# Reading the interface of a thioredoxin minibinder

A phenylalanine on a surface loop was the most distinctive residue of this site, offering a broad aromatic ring beside a helical patch rich in alanine. The target was thioredoxin from Robertkochia, possibly just one domain of the protein, and the binder was a 67-residue helical miniprotein. All complexes described here were modelled, and the binding outcomes were predicted from those models rather than measured.

Target sequence: MNSVEGILFSGKNCGICTALKPKLSEVMNTYPGIDYRVVIAEEDPALAASHTVFNVPVLLILAEGREFRRYHGAFSLNEVKNDIDRLLSLMGD

Starting binder: NEADEILIKFLDFIKQAEQNGQDLSQNAYISVHILKELLKQGVSEELAEIGKKKAKKKFPKEYEEVF

Predicted structure:
Amino acid sequence: MNSVEGILFSGKNCGICTALKPKLSEVMNTYPGIDYRVVIAEEDPALAASHTVFNVPVLLILAEGREFRRYHGAFSLNEVKNDIDRLLSLMGD
Amino acid sequence: NEADEILIKFLDFIKQAEQNGQDLSQNAYISVHILKELLKQGVSEELAEIGKKKAKKKFPKEYEEVF
């Protein structure tokens, strides 16, 4: 069983993050096999530092604990969907 | 050590943002919290002084509030 994780790094004073969170949550809900969570970088700086996340928003897609994709700023949710679909297809075969 | 490598990348991020004219004001609390965490993880004394000096200068309000 392969694991795919999504981590959205957000911040306490991030307007882009506020607008992004509900839209990204809706996308991730279409992938019930993906372990998705939101991390507030100021509240867990160790996790942010360990992934070299120095600004927000940043979405990480991890496959088997390894970084598959990284998105920052105002990124395309269609791109995220396409990348996840491709990843899952490769892992399912 | 790994904390040293991360701190170097963090300093490079700030330098690149400054060179590109990027506004880091909304990133200030994240930046000082990351620095504080890296200092706790045990960076070299030389890098610790560089990091603290940079954060005090760039984010003075947030540095004083967090440290």

The ring belonged to target Phe54. The binder's first helix met it through Ile6, Lys9, Phe10 and Phe13, and its second helix through Ile34. From a binder loop, Asn27 hydrogen-bonded to the Phe54 backbone. Further second-helix residues, Ile30, His33 and Glu37, covered a surface formed by target Ala41, Glu42, Pro45, Ala46 and Val56.

Each candidate carried substitutions in the binder and was compared with the running best, initially the starting design.

## Phe10 to Leu, Glu37 to Arg

Predicted affinity decreased sharply. Leu10 still touched target Phe54, while Arg37 kept only Ala46 of the Pro45 and Ala46 pair that glutamate had covered. A long, positive side chain may have suited that small nonpolar patch poorly, though the two substitutions were not tested separately.

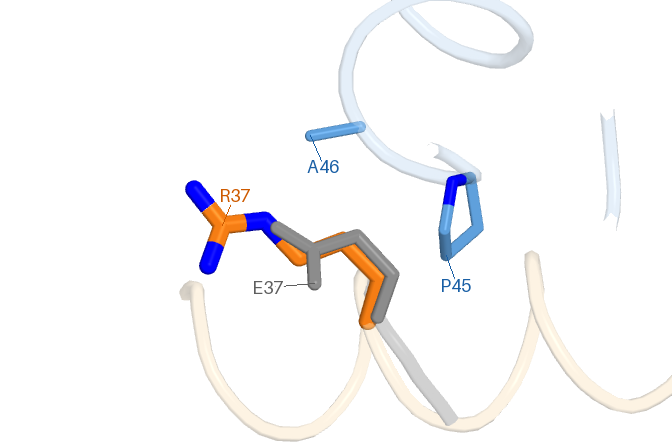
Glu37 to Arg beside target Pro45 and Ala46, with the old side chain gray, the new one orange and target residues blue. Here and below, any dashes link polar atoms that lie close in one sampled model; a bond that most other predictions lack is treated as absent in the text.

## Ile6 to Gly, Gln22 to Met, Glu37 to Ala

This candidate was predicted to impair binding. Ile6 had rested against target Ala49 and Phe54, but glycine only grazed the ring. Met22 gave up a faint contact with target Asn55, whereas Ala37 retained both of glutamate's partners. Glycine was the likeliest culprit, since it removes nonpolar surface and tends to loosen helices.

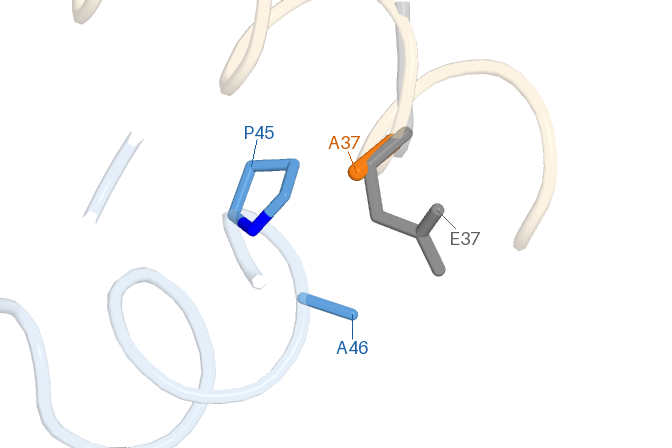
Glu37 to Ala beside target Pro45 and Ala46.

## Phe10 to Tyr, Tyr29 to His

The modelled interface deteriorated. Tyr10 stayed against target Phe54, and His29 brushed Glu42 as lightly as tyrosine had. Binder Asn27 lost its backbone hydrogen bond, perhaps through a small shift in the fit, but the contacts did not identify which substitution was responsible.

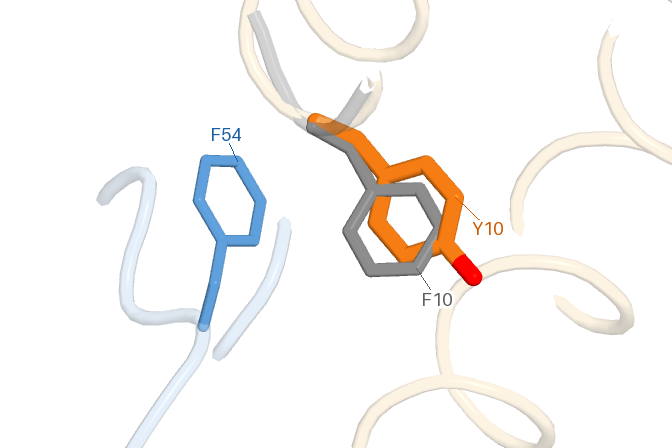
Phe10 to Tyr beside target Phe54.

## Ile6 to Leu, Tyr29 to Val, Ile34 to Arg

By the model, this candidate was far less likely to bind. It could not be placed reliably on the target, so its new contacts were unknown. Ile6 and Ile34 had both lain against target Phe54, while Tyr29 was peripheral. Putting arginine's charge into that hydrophobic cluster was a plausible cause.

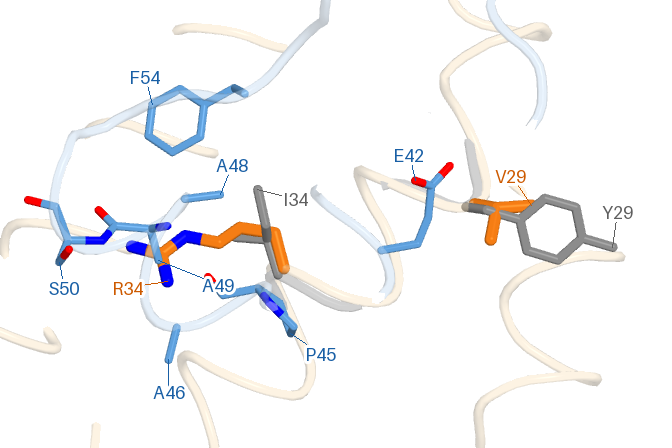
Ile34 to Arg and Tyr29 to Val, overlaid on the earlier design's pose near target Glu42, Pro45, Ala49 and Phe54.

## Ile6 to Val, Ile30 to Arg, Glu37 to Asp

These substitutions were predicted to destabilize the complex severely, and no dependable binding arrangement emerged. Ile30 had fitted against target Ala41, Glu42 and Val56. Arginine might seem a natural partner for Glu42, but it may have been too long and polar for that space. Shortening residues 6 and 37 could also have contributed.

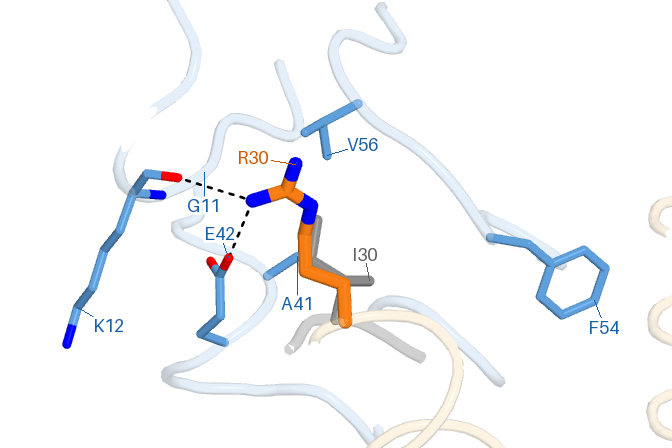
Ile30 to Arg near target Ala41, Glu42, Phe54 and Val56.

## Phe10 to Trp, Asn27 to Gly

Predicted affinity was essentially unchanged, and the starting design remained the running best. Trp10 maintained contact with target Phe54, and binder Ile34 gained one with Pro45. Gly27 lost both the backbone hydrogen bond and the contact with target Asn55. Either those interactions were dispensable or the larger ring compensated.

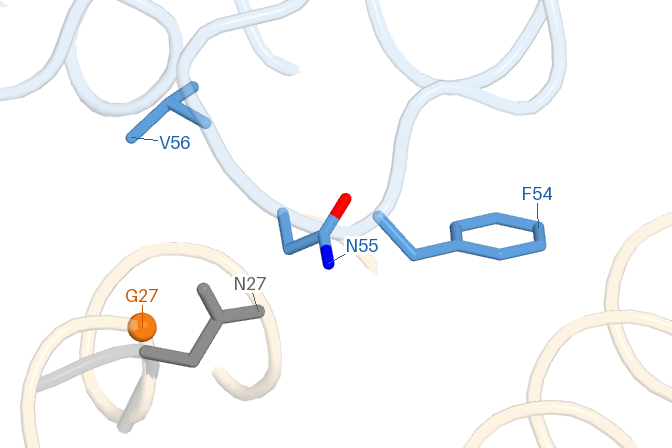
Asn27 to Gly beside target Phe54, Asn55 and Val56.

## Phe10 to Leu, Phe13 to Pro, Leu38 to Arg

The model rated this candidate much less likely to bind and found no trustworthy placement for it. Phe13 had covered target Phe54 and Asn55. Proline lacks the backbone NH that a helix needs, so it may have distorted the first helix as well as removing a ring. Arg38 also introduced charge where leucine had just reached target Ala49.

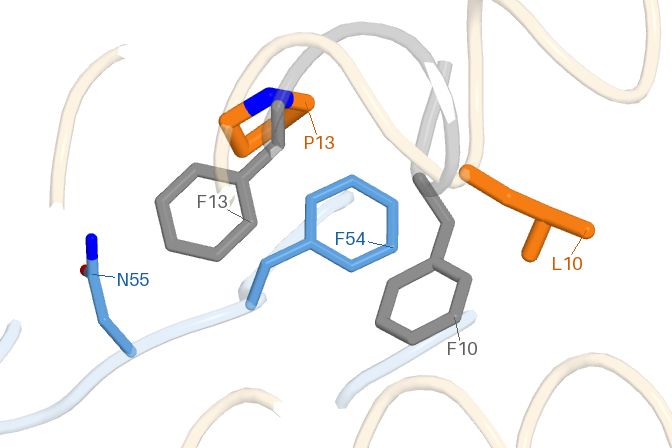
Phe13 to Pro and Phe10 to Leu near target Phe54 and Asn55.

## Ser31 to Leu, His33 to Leu

Predicted affinity increased, and this candidate became the running best. Ser31 had made no lasting contact, but Leu31 reached target Phe54. Leu33 kept histidine's contacts with Glu42 and Pro45. Binder Ile6 also gained target Thr52, and Ile34 gained Ala49. More complete nonpolar cover and leucine's preference for helices could both have helped, although neither substitution was isolated.

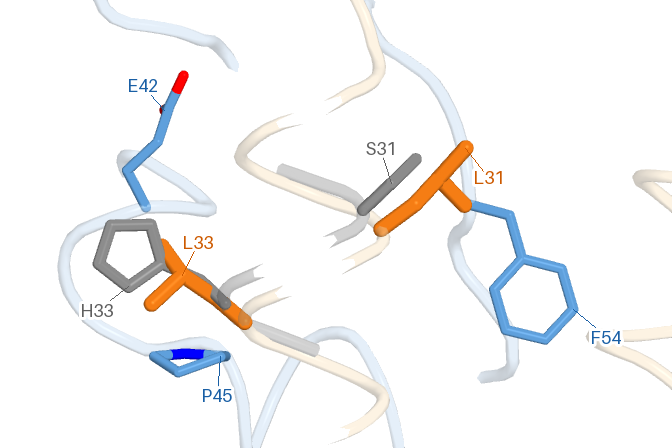
His33 to Leu and Ser31 to Leu beside target Glu42, Pro45 and Phe54.

## Ile8 to Leu, Leu31 to Phe, Leu33 to Pro

Against the new running best, the modelled interface deteriorated badly. Residue 8 remained outside the interface, and Phe31 still met target Phe54. Pro33 kept Pro45 but lost Glu42, as did binder Ile30, although Tyr29 moved against that glutamate. Proline may have bent the second helix, and the added ring may have crowded it.

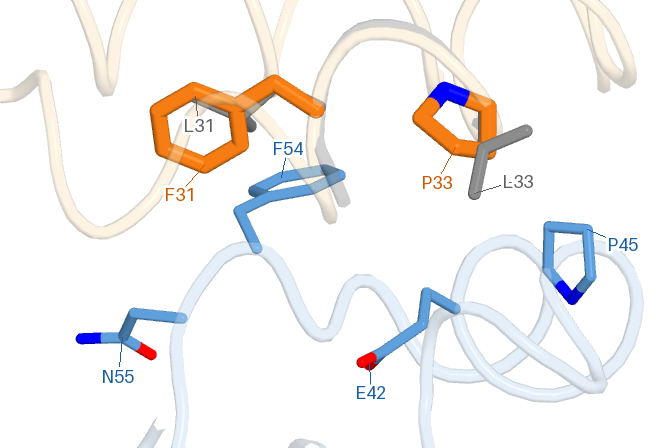
Leu33 to Pro and Leu31 to Phe near target Glu42, Pro45, Phe54 and Asn55.

## Phe13 to Tyr, Leu31 to Asn, Glu64 to His

Predicted binding held about level, so nothing was carried forward. Tyr13 kept target Phe54 but lost Asn55, and residue 64 stayed clear of the target. Asn31 replaced leucine's nonpolar contact with a hydrogen bond to the Phe54 backbone, while binder Asn27 switched its bond to the Val56 backbone. Polar bonding to the loop apparently could stand in for some packing.

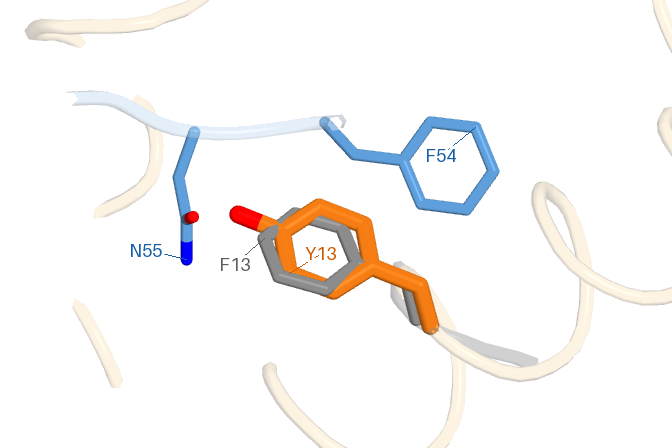
Phe13 to Tyr beside target Phe54 and Asn55.

## Phe10 to Trp, Leu31 to Glu, Leu33 to Val

The complex was predicted to be about as stable as the running best, which was retained. Trp10 lay against target Phe54, but Glu31 only skimmed it and Val33 lost Glu42. Binder Asn27 lost its hold on the loop, and Ile6 left Thr52. The contacts did not explain why these losses cost so little, though tryptophan may again have compensated.

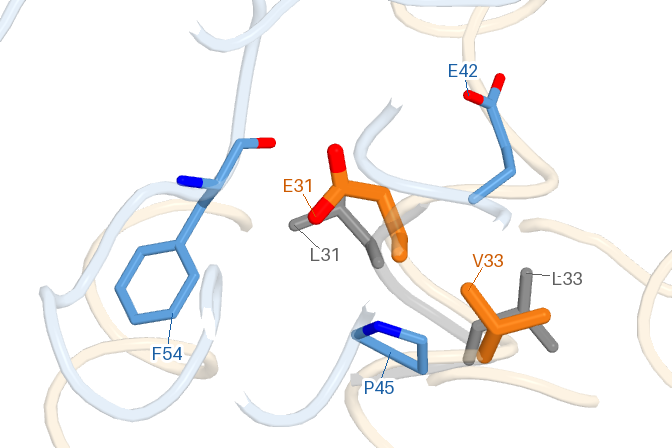
Leu33 to Val and Leu31 to Glu near target Glu42, Pro45 and Phe54.

## Phe10 to Val, Leu31 to Phe

A large decrease in predicted affinity followed. Both new residues touched target Phe54, yet binder Ile6 lost Thr52 and Asn27 lost its hydrogen bond. Those same losses had just been tolerated, so they were an incomplete explanation. Valine may have been too short, or Phe31 too bulky, for a snug fit around the target ring.

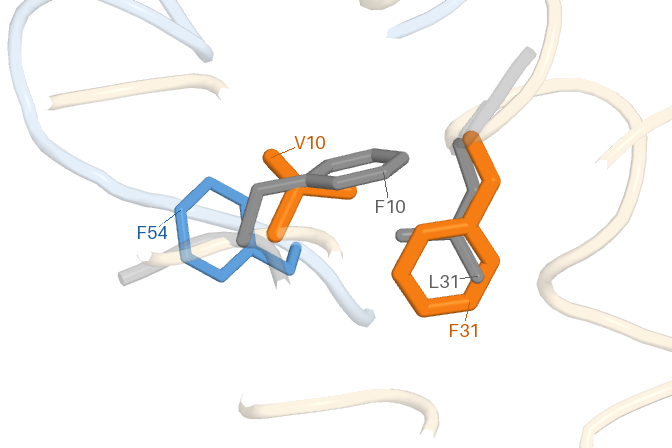
Phe10 to Val and Leu31 to Phe beside target Phe54.

## Ile6 to Thr, Ile30 to Tyr

This pair was predicted to impair binding greatly. Tyr30 kept isoleucine's partners, added target Phe54 and Asn55, and hydrogen-bonded to the backbone from Phe54 through Val56. However, binder Asn27 lost its own bond, and the smaller, polar Thr6 made only faint contact with Ala49, Thr52 and Phe54. Extra contacts did not guarantee a better prediction, perhaps because the tyrosine displaced its neighbours or the first helix lost its grip.

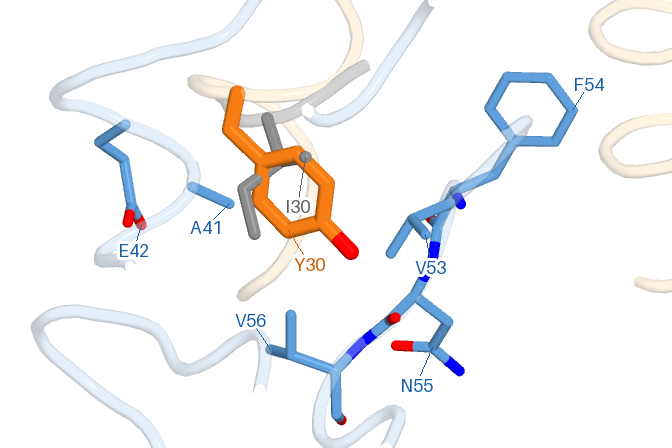
Ile30 to Tyr among target Ala41, Glu42 and Val53 through Val56.

## Phe13 to Leu, Gln26 to Asn, Ile30 to Lys

Binding became far less likely by the model, which could not settle on a reliable complex. Leu13 removed a ring that had met target Phe54 and Asn55, while Gln26 had only brushed target Asn13. Lys30 echoed the earlier arginine, suggesting that the space by target Ala41 and Val56 disfavored long, charged side chains despite nearby Glu42.

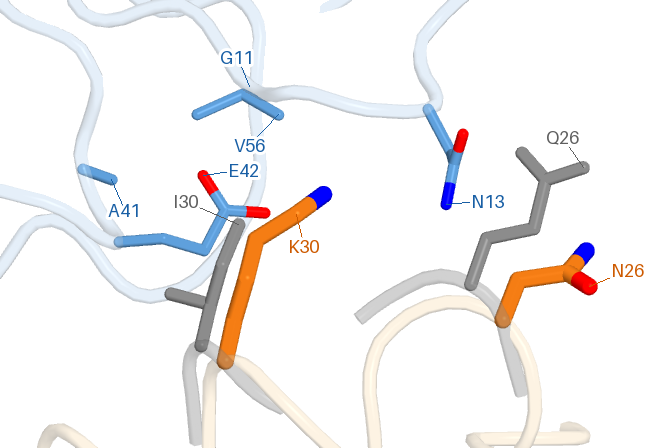
Ile30 to Lys and Gln26 to Asn near target Asn13, Ala41, Glu42 and Val56.

## Phe10 to Leu, Leu31 to Phe, Leu33 to Pro

The combination was predicted to destabilize the complex strongly. Leu10 and Phe31 both touched target Phe54, but Pro33 and Ile30 again lost Glu42. Binder Phe13 and Asn27 also lost target Asn55, while Ile34 gained Ala48. Phe31 and Pro33 had fared as poorly with Phe10 present, making them stronger suspects than Leu10.

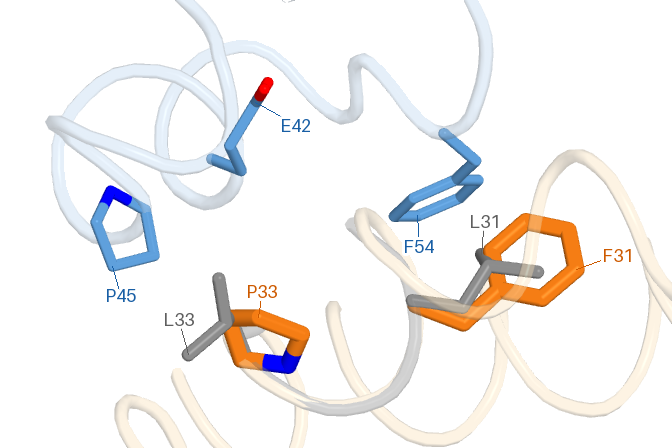
Leu33 to Pro and Leu31 to Phe near target Glu42, Pro45 and Phe54.

## Glu2 to Arg, Phe10 to Leu, Phe13 to Tyr

The modelled interface improved, making this candidate the running best. Glu2 had no persistent partner, whereas Arg2 hydrogen-bonded to the backbone of target Ser50. Leu10 and Tyr13 both stayed against Phe54, although Tyr13 gave up Asn55. Arginine's long reach to a new anchor was a plausible source of the gain, but the credit belonged to the combination. Leucine's presence here suggested that its earlier poor showings depended on the accompanying residues.

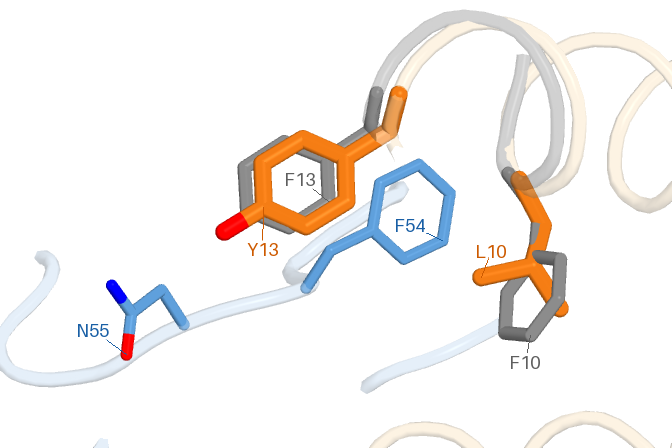
Phe13 to Tyr and Phe10 to Leu beside target Phe54 and Asn55.

## The resulting design

That candidate was the overall best, with a confidently modelled interface and higher predicted affinity than the start. It carried Glu2 to Arg, Phe10 to Leu, Phe13 to Tyr, Ser31 to Leu and His33 to Leu.

Final binder: NRADEILIKLLDYIKQAEQNGQDLSQNAYILVLILKELLKQGVSEELAEIGKKKAKKKFPKEYEEVF

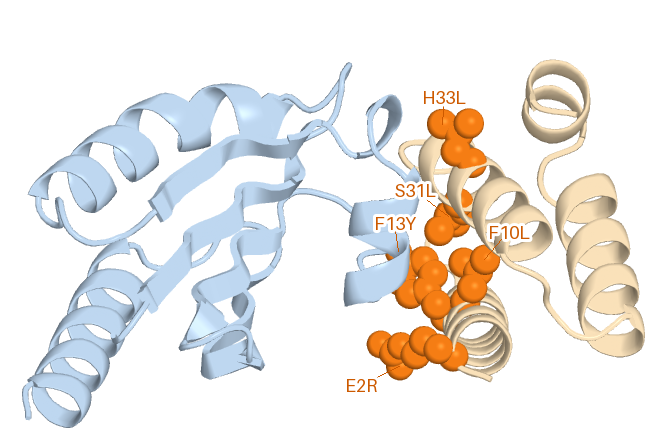
The whole final complex, with the target pale blue, the binder pale orange and side chains that differ from the start as orange spheres.

## What this target wanted from a binder

The predictions favored a mostly hydrophobic cradle around target Phe54, built from binder Lys9, Leu10, Tyr13, Leu31 and Ile34. Position 10 accommodated leucine, phenylalanine or tryptophan, and position 13 did best with an aromatic ring. Position 31 tolerated asparagine or glutamate in combination with other changes, but every candidate with phenylalanine there fared much worse.

Beside the ring, the models favored Ile6 against target Ala49 and Thr52, Ile30 against Ala41, Glu42 and Val56, and Leu33 and Glu37 around Pro45. Polar side chains served best where they could reach target backbone, as Arg2 did at Ser50 and Asn27 at Phe54, though the latter bond was not essential.

The predictions argued against proline within the contacting helices, smaller residues at position 6, tyrosine or lysine at 30, and arginine at 30, 34, 37 or 38. Because substitutions always came in groups, each of these cautions remained an inference.